# Side-chain chemistry of an antibody Fv at a glutaredoxin surface

The chosen site on the glutaredoxin domain-containing protein of Heyndrickxia oleronia posed a mixed chemical problem. Lysines, a histidine and other polar residues lay among nonpolar side chains, mostly on loops and a short helix, so a binder had to cover hydrophobic surface while accommodating charges and exposed backbone.

Target sequence: MKITVYSSDTCPHCVSLKKWLKNNQIDYIEKNVKKAKFAEELQNKGIKVIPYMTIEDENTKEVDSFVGFNPKILAERLL

Starting Fv: VH: QVQLQESGPGLVAPSQSLSITCTVSGFTLSDADINWVRQPPGKGLEWLGMIWGEDFTSYNSALKSRLSISKDNSKSQVFLKMNSLHTDDTARYYCARDEGNALLYWGQGTTLTVSS VL: DIVLTQSPASLSASVGETVTITCRASGNAYNILAWYQQKQGKSPQLLVYSDGNLADGVPSRFSGSGSGTQYSLKINSLQPEDFGSYYCQHHSFLSATFGGGTKLEIK

Predicted starting complex, target first:
């Protein structure tokens, strides 16, 4: 399971999501949107709100995506 | 103390171009997200654009063709340039620092009058 | 782009009254909705940011609420210093937009 989070350090929902993931010992790759490359990736996807999280099944390559921070939905999906 | 201060020409003729400078202090500009906002006399606030990160910029789609935002981190300055001025561009122009998806720190603003 | 429709455009009230200003978004704003107070001739000042959190130093008589497309600012027990203009704002990582404003005047 490969988890990627598009975020910034000054986004309150991003801070909450990253704290929630760390508290639940869930590893993730951060793509900080202050880097133009990552902001452009979201722009190309039509995503305007962060955090934006993807969960990729490494075997099937299926991808789930999540906008914002909803700990109930994330707990159901990841715990 | 976080401070932002705008400076500009005050009065400009129509069809000319504008440059307004936002000078910041009390923080490192390269770490900050700076927004430009204007307010025509007696009217509401209008977001113009922002600059952040490695000079990534974003603009109000209605004004994008006339706007350019740049910065000089070594001078702690952000620049707003606007071409093809109209009398409707008469407004108070603010720079503001984004903090947590909200504009927490504002300059006092500088007035631009576009008149022949 | 999200459009914010703020209402009412103007409001008259007396000191001690409670007022509510609304902000409707054209799409989900994800509770990333700020409120500003602007007094005549002054720069705007942040009151409320994401999830209805009060900015530092803002009196507790101010409260922000809402989710999805519907948001409000409530001012309990109006004080003389609360008269002025109020704006809602949504700020994504790429852009921002303001509501049209509400002028709050003393009755």
């Amino acid at each position: 399971m490969k988890i990627t989070v598009y975020s910034s350090d000054t986004c309150p929902h991003c801070v909450s999501l990253k704290k929630w993931l760390k508290n639940n010992q869930i590893d993730y790759i951060e793509k900080n949107v202050k880097k133009a490359k990552f902001a452009e990736e979201l722009q190309n996807k039509g995503i305007k709100v962060i955090p934006y999280m993807t969960i990729e099944d490494e075997n099937t390559k299926e991808v789930d995506s999540f906008v914002g921070f909803n700990p109930k939905i994330l707990a159901e999906r990841l715990l | 103390q976080v401070q932002l201060q705008e400076s500009g020409p005050g009065l400009v003729a129509p069809s000319q171009s504008l440059s307004i400078t936002c000078t910041v202090s009390g923080f490192t500009l390269s770490d900050a997200d700076i927004n430009w906002v204007r307010q025509p006399p007696g009217k509401g606030l209008e977001w113009l654009g922002m600059i952040w990160g490695e000079d990534f910029t974003s603009y109000n789609s209605a004004l994008k063709s006339r706007l350019s935002i740049s910065k000089d981190n070594s001078k702690s300055q952000v620049f707003l340039k606007m071409n093809s001025l109209h009398t409707d561009d008469t407004a108070r122009y603010y720079c503001a620092r984004d903090e947590g998806n909200a504009l927490l720190y504002w300059g006092q603003g500088t007035t631009l009058t576009v008149s022949s | 782009d999200i459009v914010l429709t703020q209402s009412p455009a103007s409001l008259s009230a007396s000191v001690g009254e409670t007022v509510t200003i609304t902000c409707r978004a054209s799409g989900n704003a994800y509770n990333i909705l700020a409120w500003y107070q602007q007094k005549q001739g002054k720069s705007p000042q942040l009151l409320v940011y994401s999830d209805g959190n009060l900015a530092d130093g803002v009196p507790s008589r101010f409260s922000g609420s809402g989710s999805g497309t519907q948001y409000s600012l409530k001012i309990n027990s109006l004080q003389p210093e609360d008269f002025g203009s109020y704006y809602c704002q949504h700020h994504s990582f790429l852009s921002a937009t303001f509501g049209g404003g509400t002028k709050l005047e003393i009755k």

All structures were modelled, and every gain, loss or retention of binding was judged by computation rather than experiment. Each variant was compared with its parent, the best design up to that point. Numbering is sequential along each chain and follows no antibody scheme. Binder residues carry the prefix VH or VL, and unprefixed residues belong to the target.

## VH E54R + VL Y30P

According to the structural model, VH E54R + VL Y30P greatly decreased binding. In the parent, VL Tyr30 lay against Val49 and Val67, while VH Glu54 only grazed Lys34 and Ala36. The variant could not be placed reliably on the target. Removing the aromatic ring or bringing a positive charge near lysine could each have been responsible.

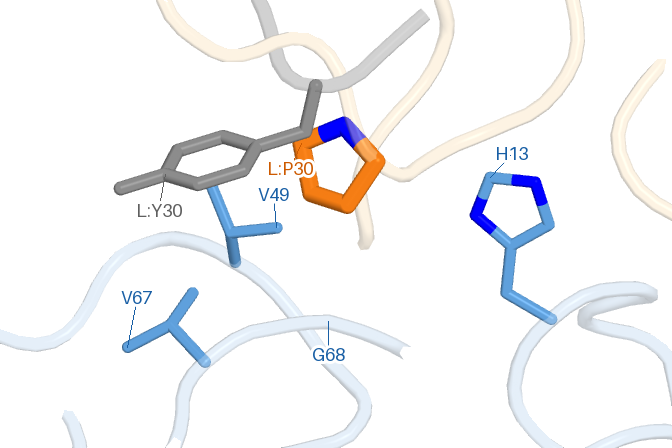
VL Y30P near target His13, Val49 and Val67, with the old side chain in gray, the new one in orange and target residues in blue. Each close-up shows one of several predicted models, with close polar atoms joined by dashes; the text counts only contacts that most of the models share.

## VH W52T + VL D51G + VL F93W

VH W52T + VL D51G + VL F93W was predicted to hurt binding severely. VH Trp52 had rested on Lys34, and VL Asp51 had hydrogen-bonded to His13. VL Phe93 had occupied a largely nonpolar patch formed by Val33, Ala39, Leu42, Lys48, Val49 and Ile50. Tryptophan may have been too large there, but no dependable complex emerged and the mutations could not be separated.

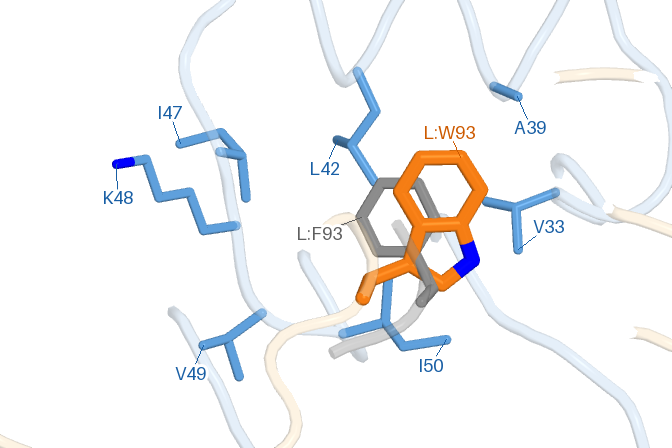
VL F93W among target Val33, Ala39, Leu42, Lys48, Val49 and Ile50.

## VH E54Q + VH F56K + VL F93E

It seemed that VH E54Q + VH F56K + VL F93E left predicted affinity far lower. The binding mode became uncertain. VH Phe56 had covered Ala36, Ala39 and Glu40 on the helix, and both it and VL Phe93 were replaced by charged residues. Burying charges against mostly nonpolar surface was a plausible cost.

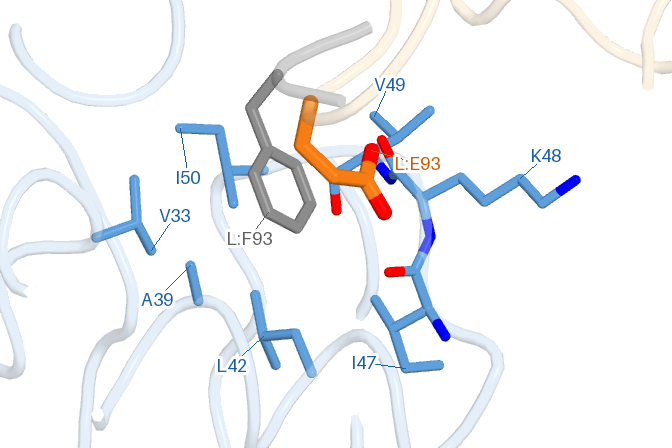
VL F93E near target Val33, Ala39, Leu42 and Ile50, with the variant superimposed on the parent's pose.

## VH N101S

VH N101S gave a binder predicted to be about as tight as the parent. Asparagine had skimmed Cys11 and Pro12, and serine skimmed only Pro12, consistent with a side chain that contributed little. A hydrogen bond from VL Ser92 to the Lys48 backbone disappeared without evident penalty. The parent was retained.

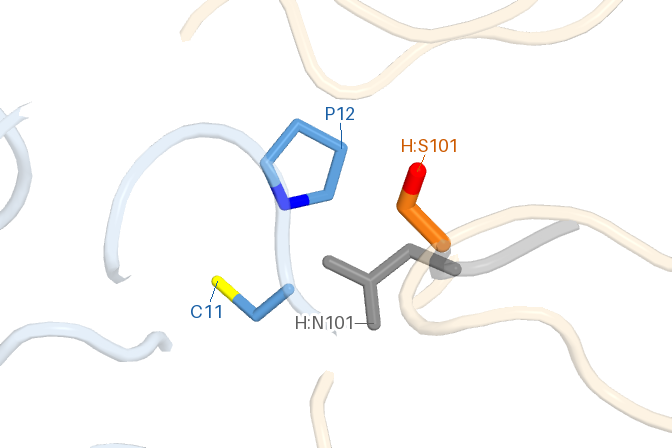
VH N101S beside target Cys11 and Pro12.

## VL Y30Q

The VL Y30Q variant was expected to bind far more weakly than the parent. With glutamine in place of the tyrosine that had covered Val49 and Val67, the model found no reliable arrangement. A flexible, polar amide was probably a poor substitute for a flat ring against these valines.

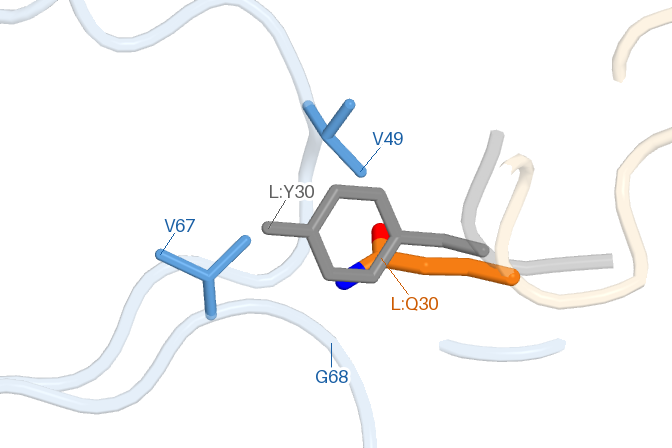
VL Y30Q near target Val49 and Val67.

## VH D33W + VH E54Q

In the model, VH D33W + VH E54Q decreased binding. VH Trp33 reached Val33, but the aspartate's salt bridge to Lys34 was gone, as was the contact between VH Trp52 and that lysine. VH Gln54 remained as marginal to Lys34 and Ala36 as glutamate had been. The new nonpolar contact apparently did not repay these losses and the removal of negative charge near the lysines.

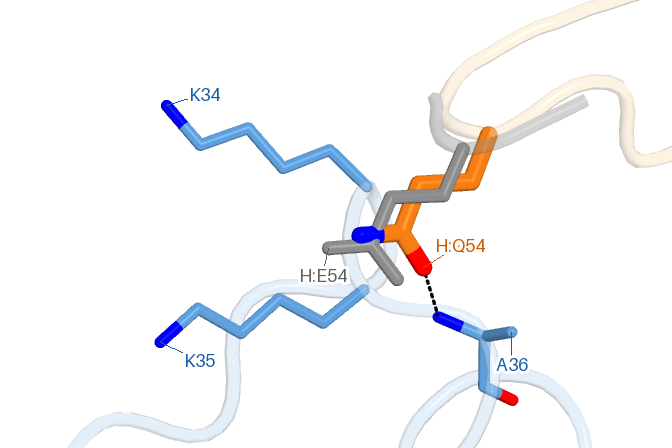
VH E54Q near target Lys34, Lys35 and Ala36.

## VH D98L + VH G100H + VH N101S

VH D98L + VH G100H + VH N101S was predicted to help binding and became the parent. The original CDR-H3 residues had made at most glancing contact around Thr10, Cys11 and Pro12. VH Leu98 now pressed against Thr10, while VH His100 and VH Ser101 formed main-chain hydrogen bonds with its backbone.

VH Asp33 traded its Lys34 salt bridge for a hydrogen bond to Thr10, and VL Phe93 lost contact with Val49. Anchoring at Thr10 probably outweighed these losses. Since VH N101S alone had been neutral, the gain appeared to require at least one of the other mutations.

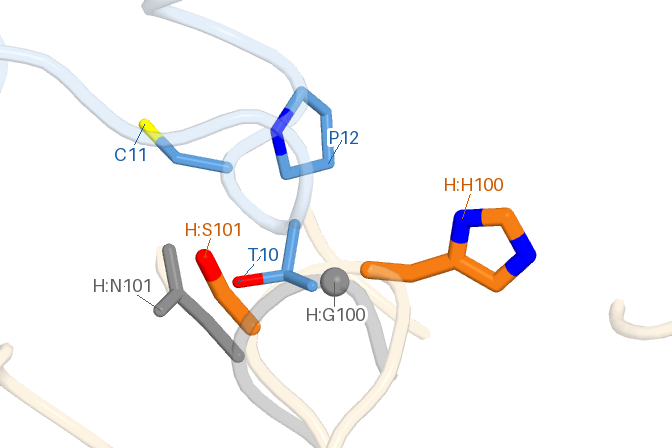
VH N101S and VH G100H beside target Thr10, Cys11 and Pro12.

## VL Y30F

VL Y30F appeared to leave predicted affinity where it was, and tyrosine was kept. Phenylalanine covered Val49 and Val67 just as tyrosine had. Together with the glutamine result, this suggested that the ring mattered and its hydroxyl was dispensable.

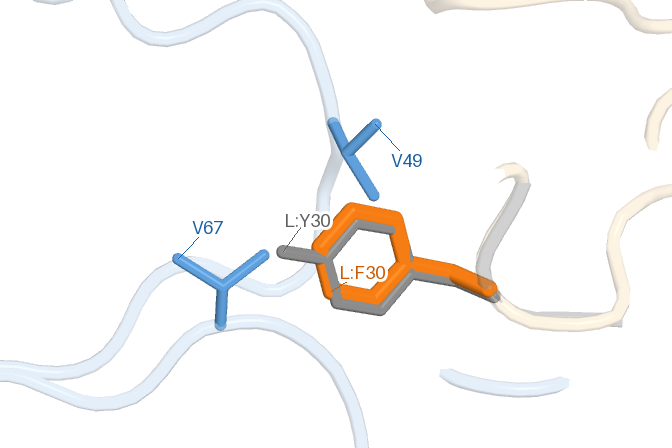
VL Y30F beside target Val49 and Val67.

## VL I32M

Evaluation of VL I32M predicted a much looser binder than the parent. Isoleucine had only brushed His13, Val49 and Ile50. Methionine made fuller contact with His13 and Val49, but VH Leu98 lost its hold on Thr10. The longer side chain may have shifted the Fv on the target, although the contacts did not fully explain so large a drop.

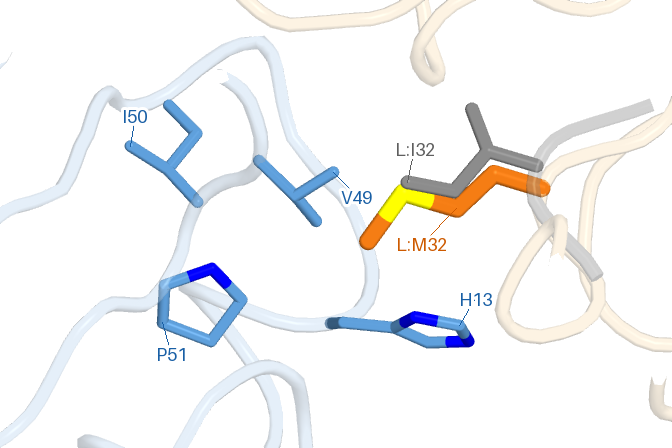
VL I32M near target His13, Val49 and Ile50.

## VH L98N

With VH L98N, the binder was computed to bind more weakly than the parent. Leucine had sat firmly against Thr10, whereas asparagine hardly reached it. This single mutation supported a role for a nonpolar side chain here, plausibly one suited to the threonine methyl group.

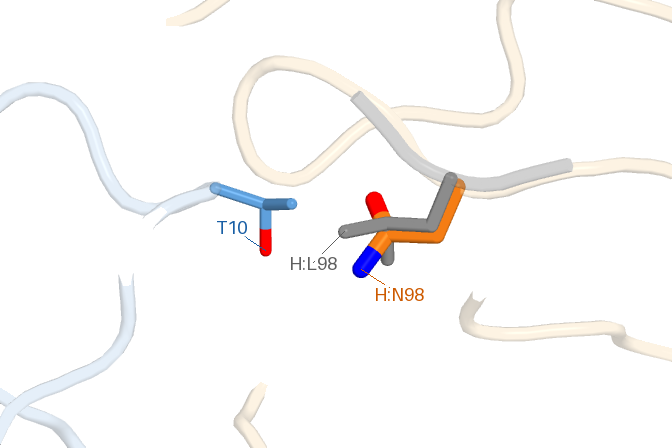
VH L98N beside target Thr10.

## VH S101F + VL D51V

The structural model indicated that VH S101F + VL D51V sharply decreased binding. VH Phe101 kept the backbone hydrogen bond with Thr10 and added contact with Cys11 and Ile50. VH Asp33 regained its Lys34 salt bridge, and VL Asn31 formed a backbone hydrogen bond to His13.

However, VL Val51 could not reproduce the aspartate's hydrogen bond to His13 and made no lasting contact, while VH Leu98 left Thr10. These losses seemed to dominate, though neither mutation could be singled out.

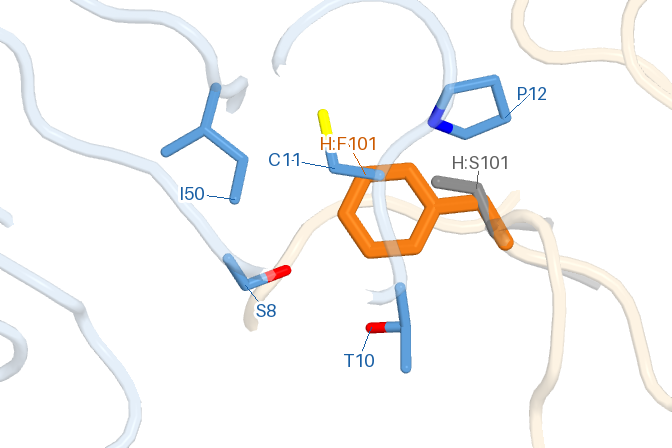
VH S101F near target Thr10, Cys11, Pro12 and Ile50.

## VL S50Y + VL D51Y + VL S92Y

VL S50Y + VL D51Y + VL S92Y was expected to hurt binding greatly. Where serine had scarcely met Pro12 and His13, VL Tyr50 lay against both and hydrogen-bonded to His13. VL Tyr92 extended the existing Lys48 contact to Val49, but VL Tyr51 lost the aspartate's grip on His13.

VH Asp33, VH Leu98 and VH Ser101 all lost their interactions with Thr10. The added bulk on VL may have levered VH away from that loop.

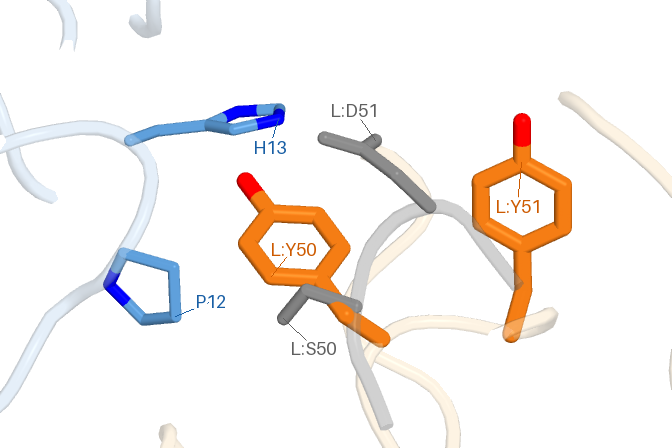
VL S50Y and VL D51Y near target Pro12 and His13.

## VH H100Y

Predicted affinity seemed essentially unchanged by VH H100Y, and histidine was kept. Tyrosine preserved the backbone hydrogen bond with Thr10 and added contact with Pro12. The position therefore appeared to work mainly through its main chain, which either aromatic residue could supply.

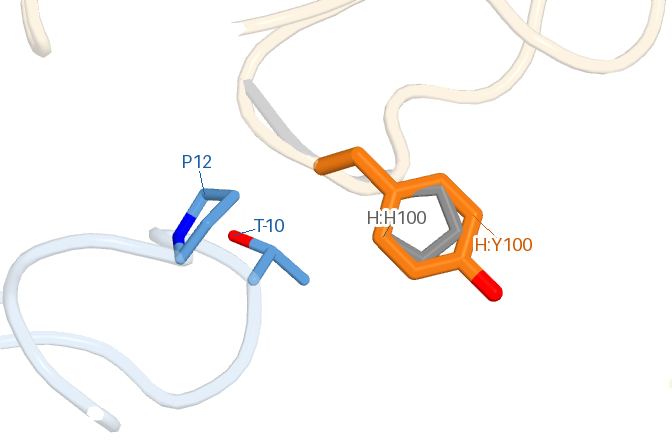
VH H100Y beside target Thr10 and Pro12.

## VH G53L + VH F56T + VL F93G

For VH G53L + VH F56T + VL F93G, the predicted binding was much looser than the parent's. VH Phe56 had covered Ala39 and Gln43. VL Phe93 had contacted Ala39, Leu42, Lys48 and Ile50, with a main-chain hydrogen bond to the Lys48 backbone. The variant yielded no trustworthy complex. Losing both rings was a likely cause, but leucine in place of VH Gly53, at the edge of Lys34, could also have interfered.

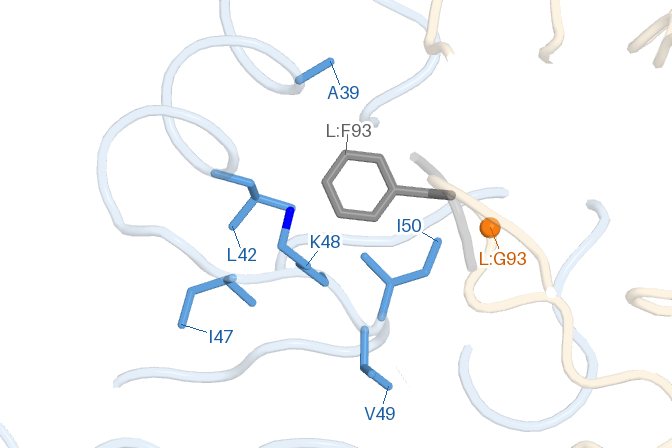
VL F93G near target Ala39, Leu42, Lys48 and Ile50.

## VL S50T + VL S92E

The VL S50T + VL S92E variant was predicted to bind more strongly and replaced the parent. VL Thr50 turned serine's faint contact with Pro12 and His13 into close packing, presumably through its extra methyl group. Unlike the earlier variant containing VL Tyr50, this one kept the Thr10 interactions. VL Glu92 lay against Lys48 as serine had, and its charge may have complemented the lysine, although no salt bridge was seen. The separate contributions were not resolved.

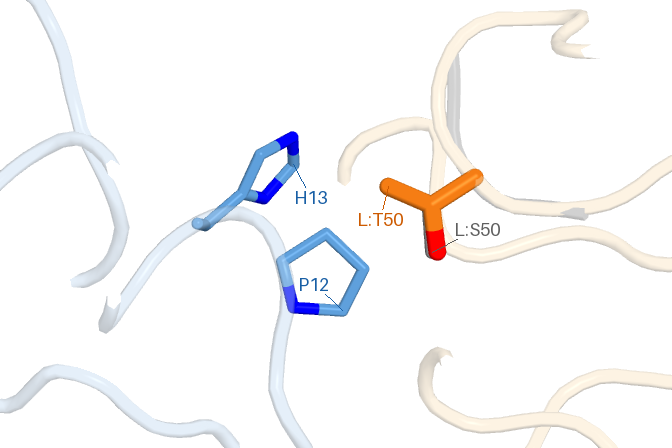
VL S50T beside target Pro12 and His13.

## VH W52L

According to the model, VH W52L increased binding, and it was carried forward. Tryptophan had rested on Lys34, whereas leucine made only light contact with Val33, Lys34 and Ala39. Elsewhere, VH Glu54 gained contact with Lys35 and VL Tyr49 with Pro12. The benefit was probably indirect, with the smaller nonpolar side chain letting other residues settle closer. The earlier threonine here had accompanied other mutations and offered no clean comparison.

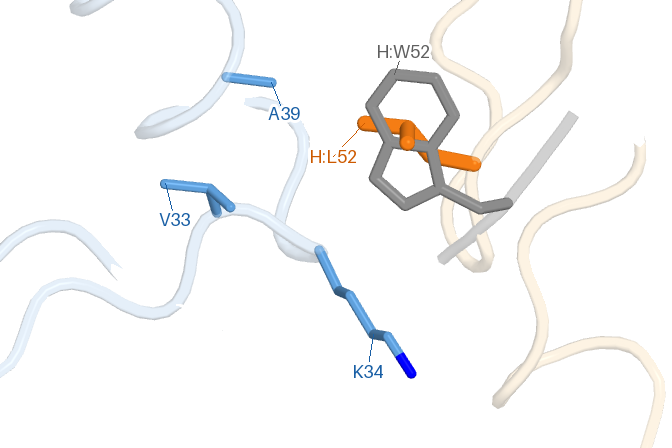
VH W52L near target Val33, Lys34 and Ala39.

## The resulting design

The best design combined VH W52L + D98L + G100H + N101S with VL S50T + S92E. Its interface was modelled with confidence and its predicted binding far exceeded that of the starting Fv, although actual binding remained untested.

Final Fv: VH: QVQLQESGPGLVAPSQSLSITCTVSGFTLSDADINWVRQPPGKGLEWLGMILGEDFTSYNSALKSRLSISKDNSKSQVFLKMNSLHTDDTARYYCARLEHSALLYWGQGTTLTVSS VL: DIVLTQSPASLSASVGETVTITCRASGNAYNILAWYQQKQGKSPQLLVYTDGNLADGVPSRFSGSGSGTQYSLKINSLQPEDFGSYYCQHHEFLSATFGGGTKLEIK

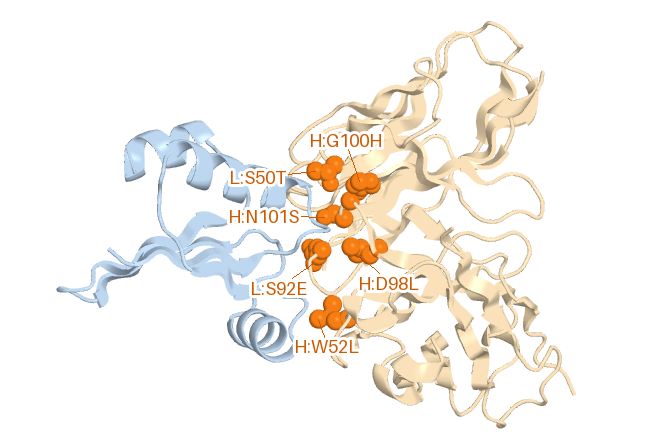
The final complex, with the target in pale blue, the binder in pale orange and side chains that differ from the start as orange spheres.

## What the predictions favored at this site

The predictions favored aromatic rings on the nonpolar surfaces. Tyrosine or phenylalanine served at VL position 30, over Val49 and Val67. VL Phe93 occupied the patch around Val33, Ala39, Leu42 and Ile50, and VH Phe56 covered the helix from Ala36 to Gln43. Every variant replacing either phenylalanine fared badly, though all carried other mutations.

Around Thr10, the preferred arrangement paired nonpolar VH Leu98 with backbone hydrogen bonds from VH positions 100 and 101. Pro12 and His13 were best served by compact VL Thr50 beside hydrogen-bonding VL Asp51, although neither was tested alone. Acidic residues lay by the lysines: VL Asp1 formed a salt bridge with Lys48, VL Glu92 rested against it, and VH Asp31, VH Asp33 and VH Glu54 bordered Lys34 and Lys35. Nearby, leucine was preferred to tryptophan at VH position 52.

The predictions argued against polar replacements for VL Tyr30 or VH Leu98, and against larger or longer side chains that added local contact while the Thr10 interactions were lost, as with VL Met32. They favored modest side chains that let VH and VL meet the target together.